The target is the ascorbate-specific PTS system EIIA component from Coriobacteriia.

Target sequence: MLKDLLTTDLVSIGAHAEDWREAVRVAGGLLERAGKCDSSYTDAMIASVEKFGPYMVLEEGIAMPHAQSDGNVSEPGICVVTLAEPVKFGHEEFDPVRVLIGICAPDPKAHLAALSELSVIFECEDVVDRLCACKSAEEVLATIEALL

Starting antibody Fv, numbered sequentially along each chain: VH: DVQLQESGPSLVKPSQTLSLTCSVTGDSIGFYSWSWIRKFPGNRLEYMGFVYFFGVGLYNPSLKSRISITRDTSKNQYYLDLNSVTTEDTATYYCANLTRSYWGQGTLVTVSA VL: DIVLTQSPATLSVTPGNSVSLSCRASQSVRNRLHWYQQKSHESPRLLIKYASKLESGIPSRFSGSGSGTDFTLSINSVETEDFGMYFCQQLGFLFATFGGGTKLEIK

Predicted complex (target, then binder):
Amino acid sequence: MLKDLLTTDLVSIGAHAEDWREAVRVAGGLLERAGKCDSSYTDAMIASVEKFGPYMVLEEGIAMPHAQSDGNVSEPGICVVTLAEPVKFGHEEFDPVRVLIGICAPDPKAHLAALSELSVIFECEDVVDRLCACKSAEEVLATIEALL
Amino acid sequence: DVQLQESGPSLVKPSQTLSLTCSVTGDSIGFYSWSWIRKFPGNRLEYMGFVYFFGVGLYNPSLKSRISITRDTSKNQYYLDLNSVTTEDTATYYCANLTRSYWGQGTLVTVSA
Amino acid sequence: DIVLTQSPATLSVTPGNSVSLSCRASQSVRNRLHWYQQKSHESPRLLIKYASKLESGIPSRFSGSGSGTDFTLSINSVETEDFGMYFCQQLGFLFATFGGGTKLEIK
Repeated sequence: MLKDLLTTDLVSIGAHAEDWREAVRVAGGLLERAGKCDSSYTDAMIASVEKFGPYMVLEEGIAMPHAQSDGNVSEPGICVVTLAEPVKFGHEEFDPVRVLIGICAPDPKAHLAALSELSVIFECEDVVDRLCACKSAEEVLATIEALL
Repeated sequence: DVQLQESGPSLVKPSQTLSLTCSVTGDSIGFYSWSWIRKFPGNRLEYMGFVYFFGVGLYNPSLKSRISITRDTSKNQYYLDLNSVTTEDTATYYCANLTRSYWGQGTLVTVSA
Repeated sequence: DIVLTQSPATLSVTPGNSVSLSCRASQSVRNRLHWYQQKSHESPRLLIKYASKLESGIPSRFSGSGSGTDFTLSINSVETEDFGMYFCQQLGFLFATFGGGTKLEIK
């Protein structure tokens, strides 16, 4: 399960980002430093939003950075970022974003499976407030596990 | 302006494969999800499935063994194949992008001997 | 599986009167409930998105309300062009579900 892939080194609490690009780079950076993908995957996520709009904003206050993995993802990965200040992605309904849950997978079917597994989190009404109240990566992991 | 247009046969015999094309103008099918929906006689709508921008199709479980939704981004078209049709598959078929609220005009397909 | 139940199945109304159409979900869909109008030989037309947001270009006599499992489409002062089928639709993360529809017809 994707929740078993989330470790404390894949969590960033109170991250600072001036815009949505910087926010996506924080999430992508966690996955890159953990060896899950290279920087071209993060670049792909940003390029896709620039081209097609804020598709990764899936619920009020939550973005789930993801893109087609075109050979730049070696392992499945999940990361969680809570933002110090909300960031606008340009989504007409769900802005501003306070939490990013980034994912990567080596192939498109694994990406869709990961999105499906995480949908429970996006349906929880108070998930943003709960995650933003976390004071440690361990609290984030416990919160995610309880929701899955 | 974005337009979706269904094309294909209006009459298909039982046991054959129903094949439809959706041609999209004004937007790229290389992004978002692109769906097929059908309306039966009696006005019931059924969501059949979609192709995601990665090119992977996901389908209504009731159709899973018979349905395939694929795309060709170079032609800006996506396709429905429904195998082993019966008279119960007689419906008006729509292509659509539900997140952007785009719908085709619909094409009536009748399945009869 | 999420089931959307619309009521009534048919609603007869004199133009100028107001009506309310109901949609009930078998489980919470939060605000991810949309309303469509479909006239004979036409494609579905989006009226209301996210339970209560009027789509651009739709007359203000249409409005939506509700959240969770119970939703209402209201039409204030029905006009003759409003007759036809009305569908509620939930758009989940991966799949959509449609209600059975309400036919709005002239009394």

All structures and binding outcomes here are computed predictions, with no affinity measurements behind them.

## Light-chain K53R

Light-chain K53R leaves predicted affinity about the same as in the starting design, the first parent. The CDR-L2 lysine lies against target E93 and forms a salt bridge with it. Arginine keeps the bridge but loses the packing, so the shared positive charge may be what matters. The parent stays.

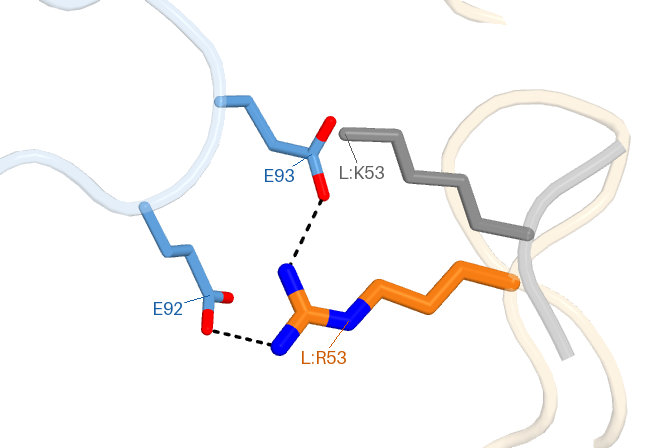
Light-chain K53R near target E92 and E93, with the old side chain gray, the new one orange and target residues blue. Throughout, dashed lines are the polar contacts of just the one model drawn; the discussion ignores those that don't recur across predictions.

## Heavy-chain F31Y

With heavy-chain F31Y, predicted affinity is essentially unchanged. In CDR-H1, phenylalanine rests against target S48, F52 and Y55, whereas tyrosine keeps only F52 and finds no hydrogen bond for its hydroxyl. The lost contacts seem to contribute little, and the mutation is not kept.

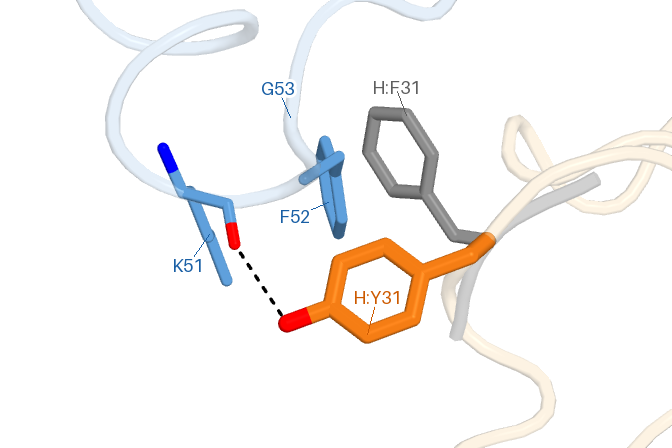
Heavy-chain F31Y near target K51, F52 and G53, with the old binder laid onto the new pose.

## Light-chain F93D

Predicted affinity falls sharply with light-chain F93D. The CDR-L3 phenylalanine sits in a largely hydrophobic patch formed by target L58, M64, L115, S119 and F122. With aspartate, the complex can no longer be modelled reliably. Removing the ring and placing a charge among nonpolar side chains probably both hurt. The candidate is dropped.

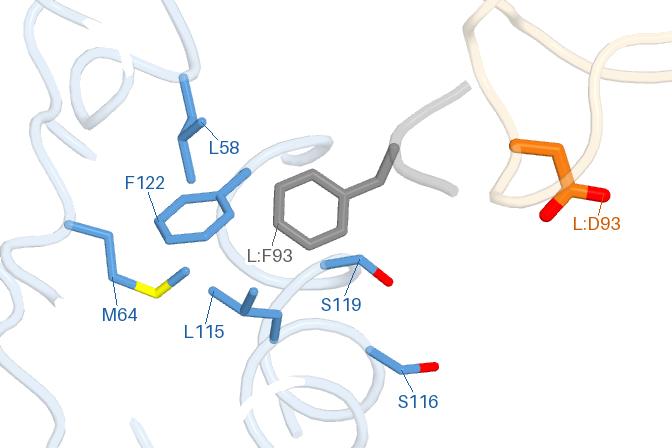
Light-chain F93D laid onto the parent's pose, near target L58, M64, L115, S119 and F122.

## Heavy-chain Y32E + light-chain N31R

Predicted affinity rises with heavy-chain Y32E + light-chain N31R. In CDR-L1, the asparagine's hydrogen bond to target E93 gives way to arginine salt bridges with target E60 and E93. In CDR-H1, the tyrosine's hydrogen bond to the target F52 backbone disappears, and glutamate finds no stable partner. Charge pairing with the acidic loops is a plausible explanation, but neither mutation is tested alone. Both enter the new parent.

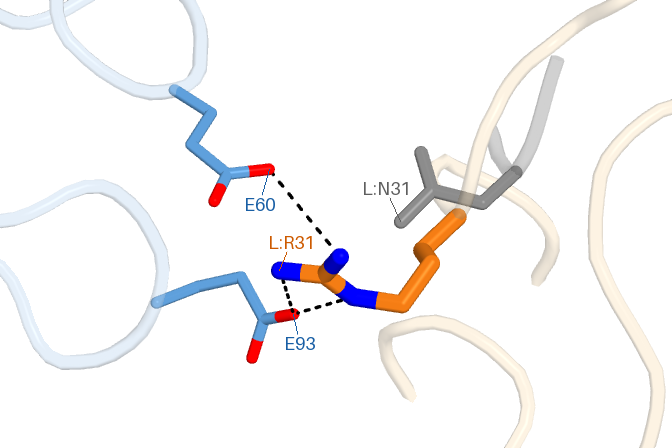
Light-chain N31R beside target E60 and E93.

## Heavy-chain F31D + light-chain K53R

For heavy-chain F31D + light-chain K53R, predicted affinity increases. Aspartate trades the ring's contact with target F52 for hydrogen bonds to target S48 and the Q68 backbone. Arginine keeps the lysine's bonds to target E93 and the E92 backbone, and also lies against E92. Nearby, heavy-chain F53 moves from target Y55 to M64 and I103.

K53R was neutral alone, which points toward the aspartate's polar contacts, although the parent has changed since then and the credit remains uncertain. Both mutations are carried forward.

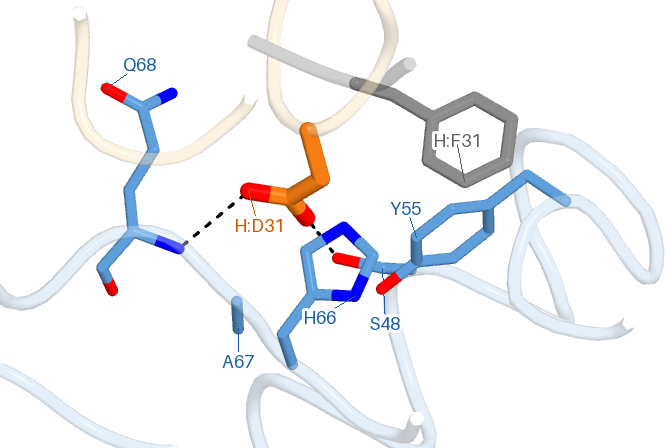
Heavy-chain F31D near target S48, Y55, H66 and Q68, with the old binder laid onto the new pose.

## Heavy-chain F54L

Heavy-chain F54L makes little difference to predicted affinity. The CDR-H2 ring lies against target I103, C104 and A105, while leucine touches P108 instead. One hydrophobic contact apparently substitutes for another in this background. The parent keeps phenylalanine.

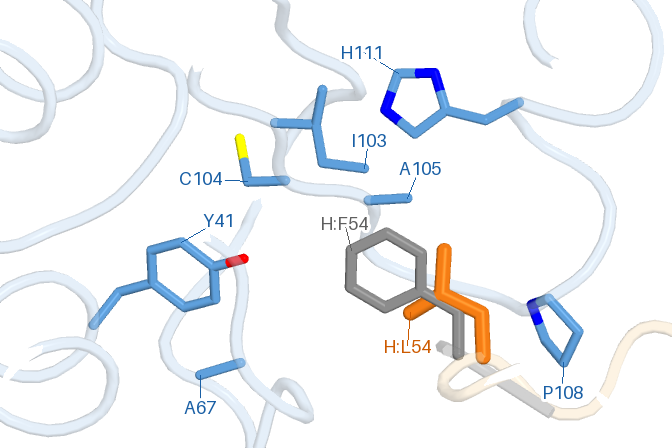
Heavy-chain F54L near target I103, C104, A105 and P108.

## Light-chain S28A + F93N

Predicted affinity is much lower with light-chain S28A + F93N. The CDR-L1 serine only grazes target E125, and alanine makes no lasting contact. Asparagine hydrogen-bonds to target S119 but gives up the ring's packing with L58, M64, L118 and F122. Given the earlier aspartate result, lost hydrophobic burial is the likelier cause, though the pair does not isolate it. Neither mutation is kept.

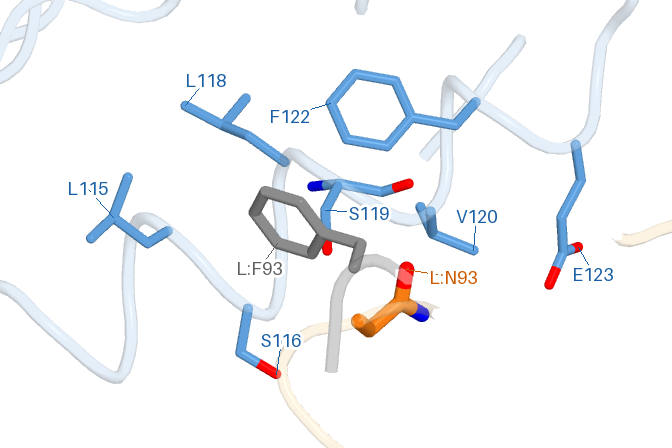
Light-chain F93N near target L118, S119 and F122.

## Heavy-chain V56A

With heavy-chain V56A, predicted affinity is higher. Valine in CDR-H2 touches target P108, yet the smaller alanine reaches both P108 and L112. Heavy-chain Y52 gains packing on target P108 and a hydrogen bond to its backbone, and the heavy-chain G30 backbone bonds to target Q68. Removing the branched side chain may let the heavy-chain loops settle closer. This candidate becomes the parent.

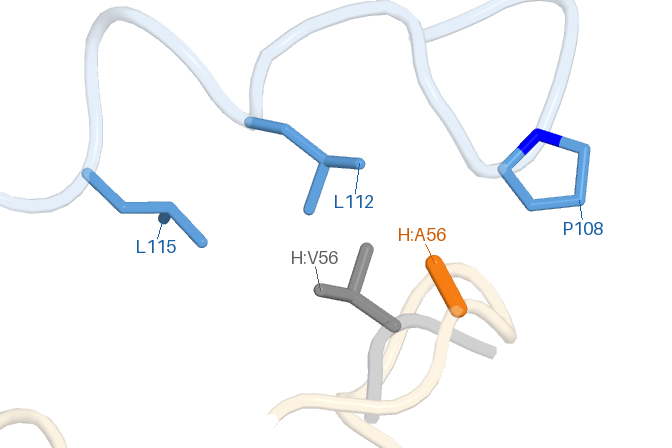
Heavy-chain V56A beside target P108, L112 and L115.

## Heavy-chain E32R

Heavy-chain E32R lowers predicted affinity. In the current parent, the glutamate rests on target Y55, whereas arginine only brushes target F52 and the pose shifts. Heavy-chain D31 gains a salt bridge to target K51, but heavy-chain D27 and S28 leave target F52, and the bond from heavy-chain G30 to target Q68 breaks. The longer, oppositely charged side chain seems to displace CDR-H1. Glutamate stays.

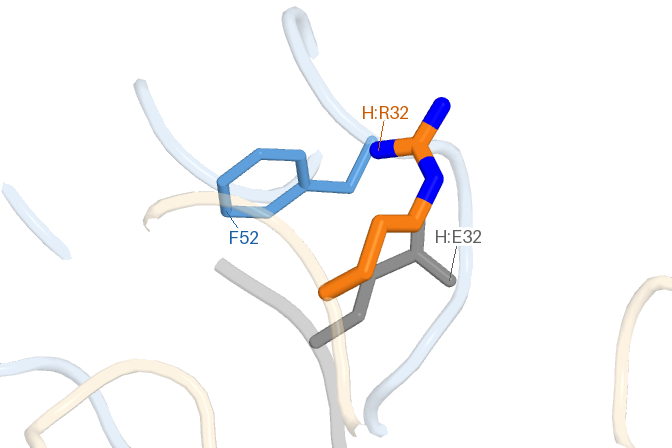
Heavy-chain E32R near target F52, with the old binder laid onto the new pose.

## Heavy-chain L58M + light-chain G92S

Predicted affinity decreases with heavy-chain L58M + light-chain G92S. The CDR-H2 leucine lies against target L112 and L115, and the more flexible methionine holds neither. Serine in CDR-L3 makes fuller contact with target E123 than glycine does, but heavy-chain Y52 loses its hold on target P108. Looser packing along the helix could explain the result, although either mutation may contribute. Both are discarded.

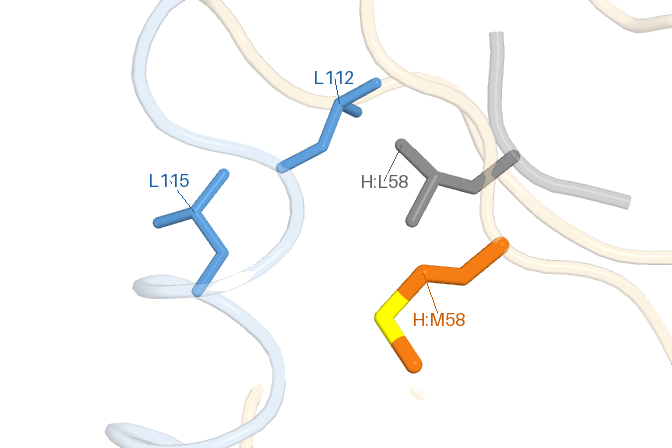
Heavy-chain L58M beside target L112 and L115.

## Light-chain F93I

Light-chain F93I gives a lower predicted affinity. Isoleucine retains target L58 and F122 but loses M64, L118, S119 and E123, including a hydrogen bond from the binder's backbone to E123. The decline is milder than in the candidates carrying aspartate or asparagine here. That suggests nonpolar character helps, while covering the patch takes the breadth of a ring. Phenylalanine remains.

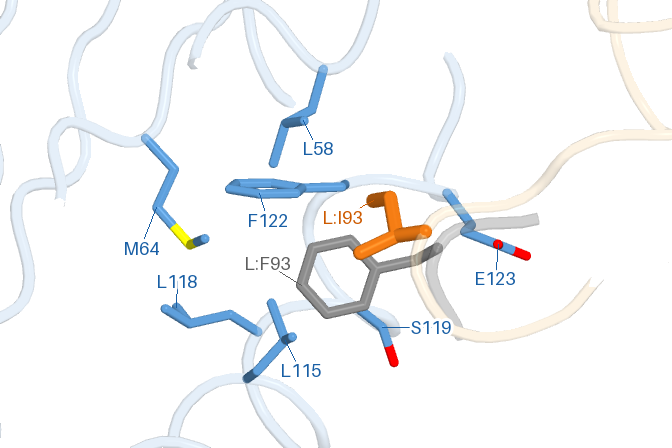
Light-chain F93I among target L58, M64, L118, S119, F122 and E123.

## Heavy-chain F54I + A56V

Predicted affinity falls with heavy-chain F54I + A56V. Phenylalanine now spans target H66, I103, C104, A105 and H111; isoleucine keeps only H111 and adds P108. Valine touches target P108 and L112 just as alanine does, but the heavy-chain G30 bond to target Q68 is lost. Since A56V undoes an earlier gain and leucine was tolerated at heavy-chain 54, the decline cannot be assigned to isoleucine alone. The parent stands.

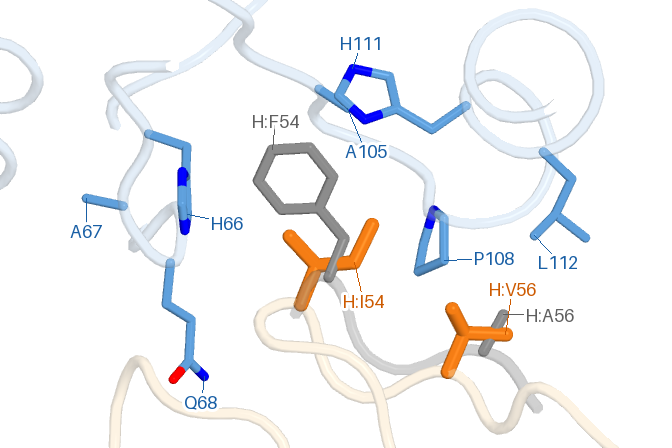
Heavy-chain F54I + A56V near target H66, A105, P108, H111 and L112.

## Heavy-chain D27W + F53T

For heavy-chain D27W + F53T, predicted affinity is lower. Tryptophan in CDR-H1 lies against target F52, as aspartate already does. Threonine in CDR-H2 touches target Q68 but loses the phenylalanine's packing with M64 and H66 and its backbone hydrogen bond to Q68. Heavy-chain D31 also lets go of target S48 and Y55. The smaller side chain may leave this region underfilled, though tryptophan could also disturb it. Neither is adopted.

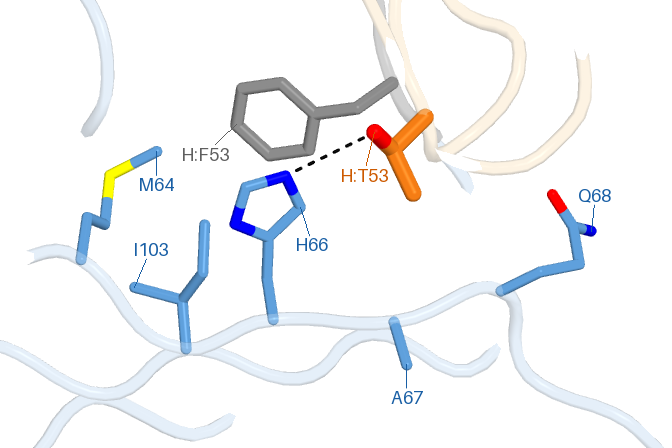
Heavy-chain F53T near target M64, H66 and Q68.

## Heavy-chain R100Y + light-chain Y50F

Predicted affinity holds roughly steady with heavy-chain R100Y + light-chain Y50F. In CDR-H3, tyrosine preserves the arginine's hydrogen bond to the target F52 backbone, adds one to Y55, and packs on Y55 instead of F52. In CDR-L2, phenylalanine covers target H91, E93 and F94 just as tyrosine does, so that hydroxyl looks dispensable, unless the two mutations offset each other. The parent is retained.

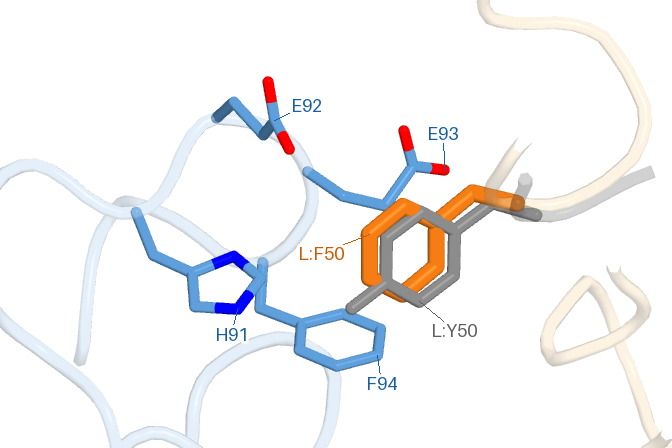
Light-chain Y50F against target H91, E93 and F94.

## Heavy-chain F53L + light-chain L94V

Heavy-chain F53L + light-chain L94V decreases predicted affinity. The new heavy-chain leucine contacts target I103 and L115 in place of M64 and H66, and the backbone bond to Q68 disappears. In CDR-L3, the shorter valine keeps target S119 but no longer reaches L115. Both positions remain hydrophobic, so size and shape are the likely issue, with the share of each unknown. The candidate is set aside.

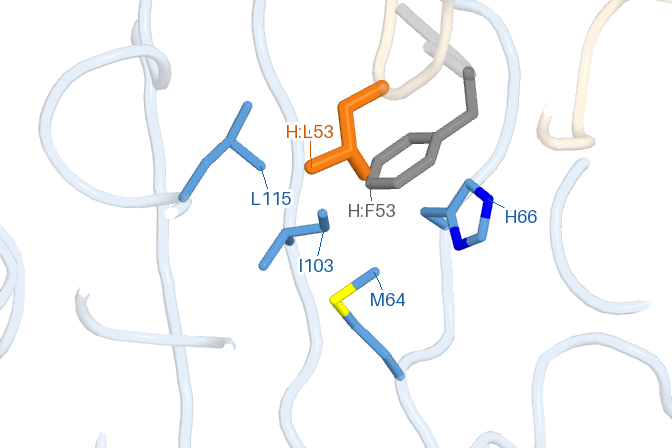
Heavy-chain F53L near target M64, H66, I103 and L115.

## Heavy-chain G55R + light-chain R30W

Predicted affinity falls steeply with heavy-chain G55R + light-chain R30W. The CDR-L1 arginine forms a salt bridge with target E59, lies against E125 and hydrogen-bonds to the F122 backbone. Tryptophan merely skims target E123 and E125. In CDR-H2, the change from glycine exchanges a marginal contact with target P108 for one with Q68. Losing a positive charge on this acidic surface is a likely cost, and replacing glycine may also strain its loop. Both mutations are rejected.

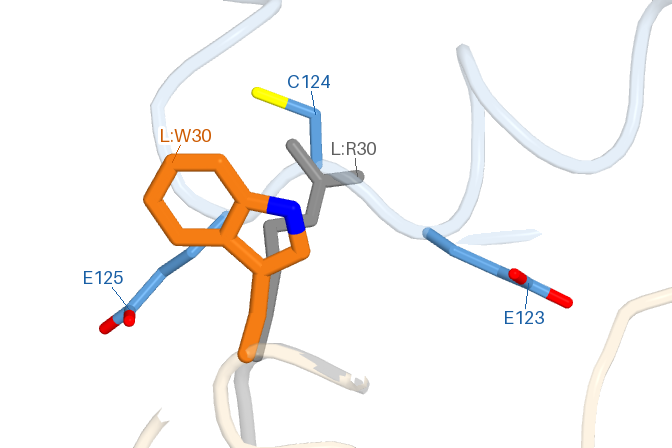
Light-chain R30W near target E123, C124 and E125, with the old binder laid onto the new pose.

## Heavy-chain Y52L + R100W

With heavy-chain Y52L + R100W, predicted affinity is far lower. The CDR-H2 tyrosine lies across target P108, L112 and L115 and hydrogen-bonds to the P108 backbone, while leucine hardly reaches L115. Tryptophan loses the arginine's hold on target F52 and finds no replacement. Each site gives up both packing and a hydrogen bond, so either could drive the decline. The parent is unchanged.

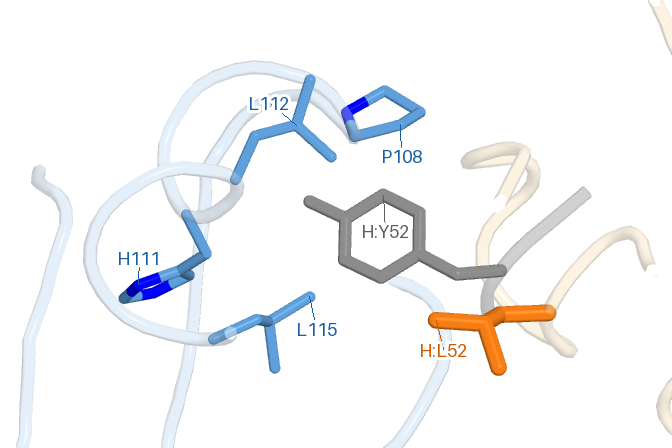
Heavy-chain Y52L near target P108, L112 and L115.

## The resulting design and the target's preferences

The best design carries heavy-chain F31D + Y32E + V56A and light-chain N31R + K53R. Its predicted affinity is far higher than the starting design's, and its interface is modelled with confidence.

Final sequence: VH: DVQLQESGPSLVKPSQTLSLTCSVTGDSIGDESWSWIRKFPGNRLEYMGFVYFFGAGLYNPSLKSRISITRDTSKNQYYLDLNSVTTEDTATYYCANLTRSYWGQGTLVTVSA VL: DIVLTQSPATLSVTPGNSVSLSCRASQSVRRRLHWYQQKSHESPRLLIKYASRLESGIPSRFSGSGSGTDFTLSINSVETEDFGMYFCQQLGFLFATFGGGTKLEIK

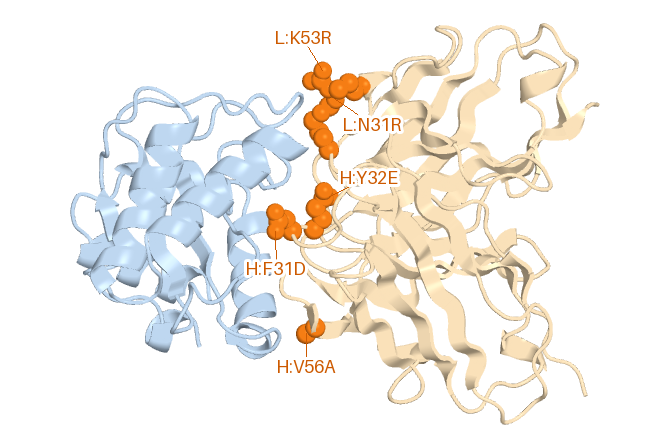
The final complex, with the target pale blue, the binder pale orange and side chains that differ from the start as orange spheres.

The predictions favor a broad aromatic ring at light-chain 93, covering target L58, M64, L118 and F122. This is the clearest requirement: isoleucine falls short, and candidates with small polar or charged residues there fare much worse. Beside it, the favored design keeps light-chain L94 against target L115.

Along target P108, L112 and L115, the predictions favor a small residue at heavy-chain 56, with heavy-chain Y52 and L58 supplying the bulk. Heavy-chain F53 against target M64 and H66 is also worth preserving, although the evidence for these larger residues comes from paired mutations. Heavy-chain 54 accepts phenylalanine or, in an earlier parent, leucine.

The acidic target residues E59, E92 and E93 appear to want positive partners, supplied by light-chain R30, R31, R32, K49 and R53. Light-chain 50 suits an aromatic ring against target H91 and F94. Near target S48, Y55 and Q68, the favored design has acidic residues at heavy-chain 31 and 32, while heavy-chain 100 offers a hydrogen bond to the target F52 backbone, through arginine or tyrosine.

The changes to avoid are shrinking the hydrophobic anchors, removing light-chain positive charge, restoring valine at heavy-chain 56 and placing arginine at heavy-chain 32. In these predictions, a new salt bridge or hydrogen bond does not make up for a displaced loop or an emptied hydrophobic patch.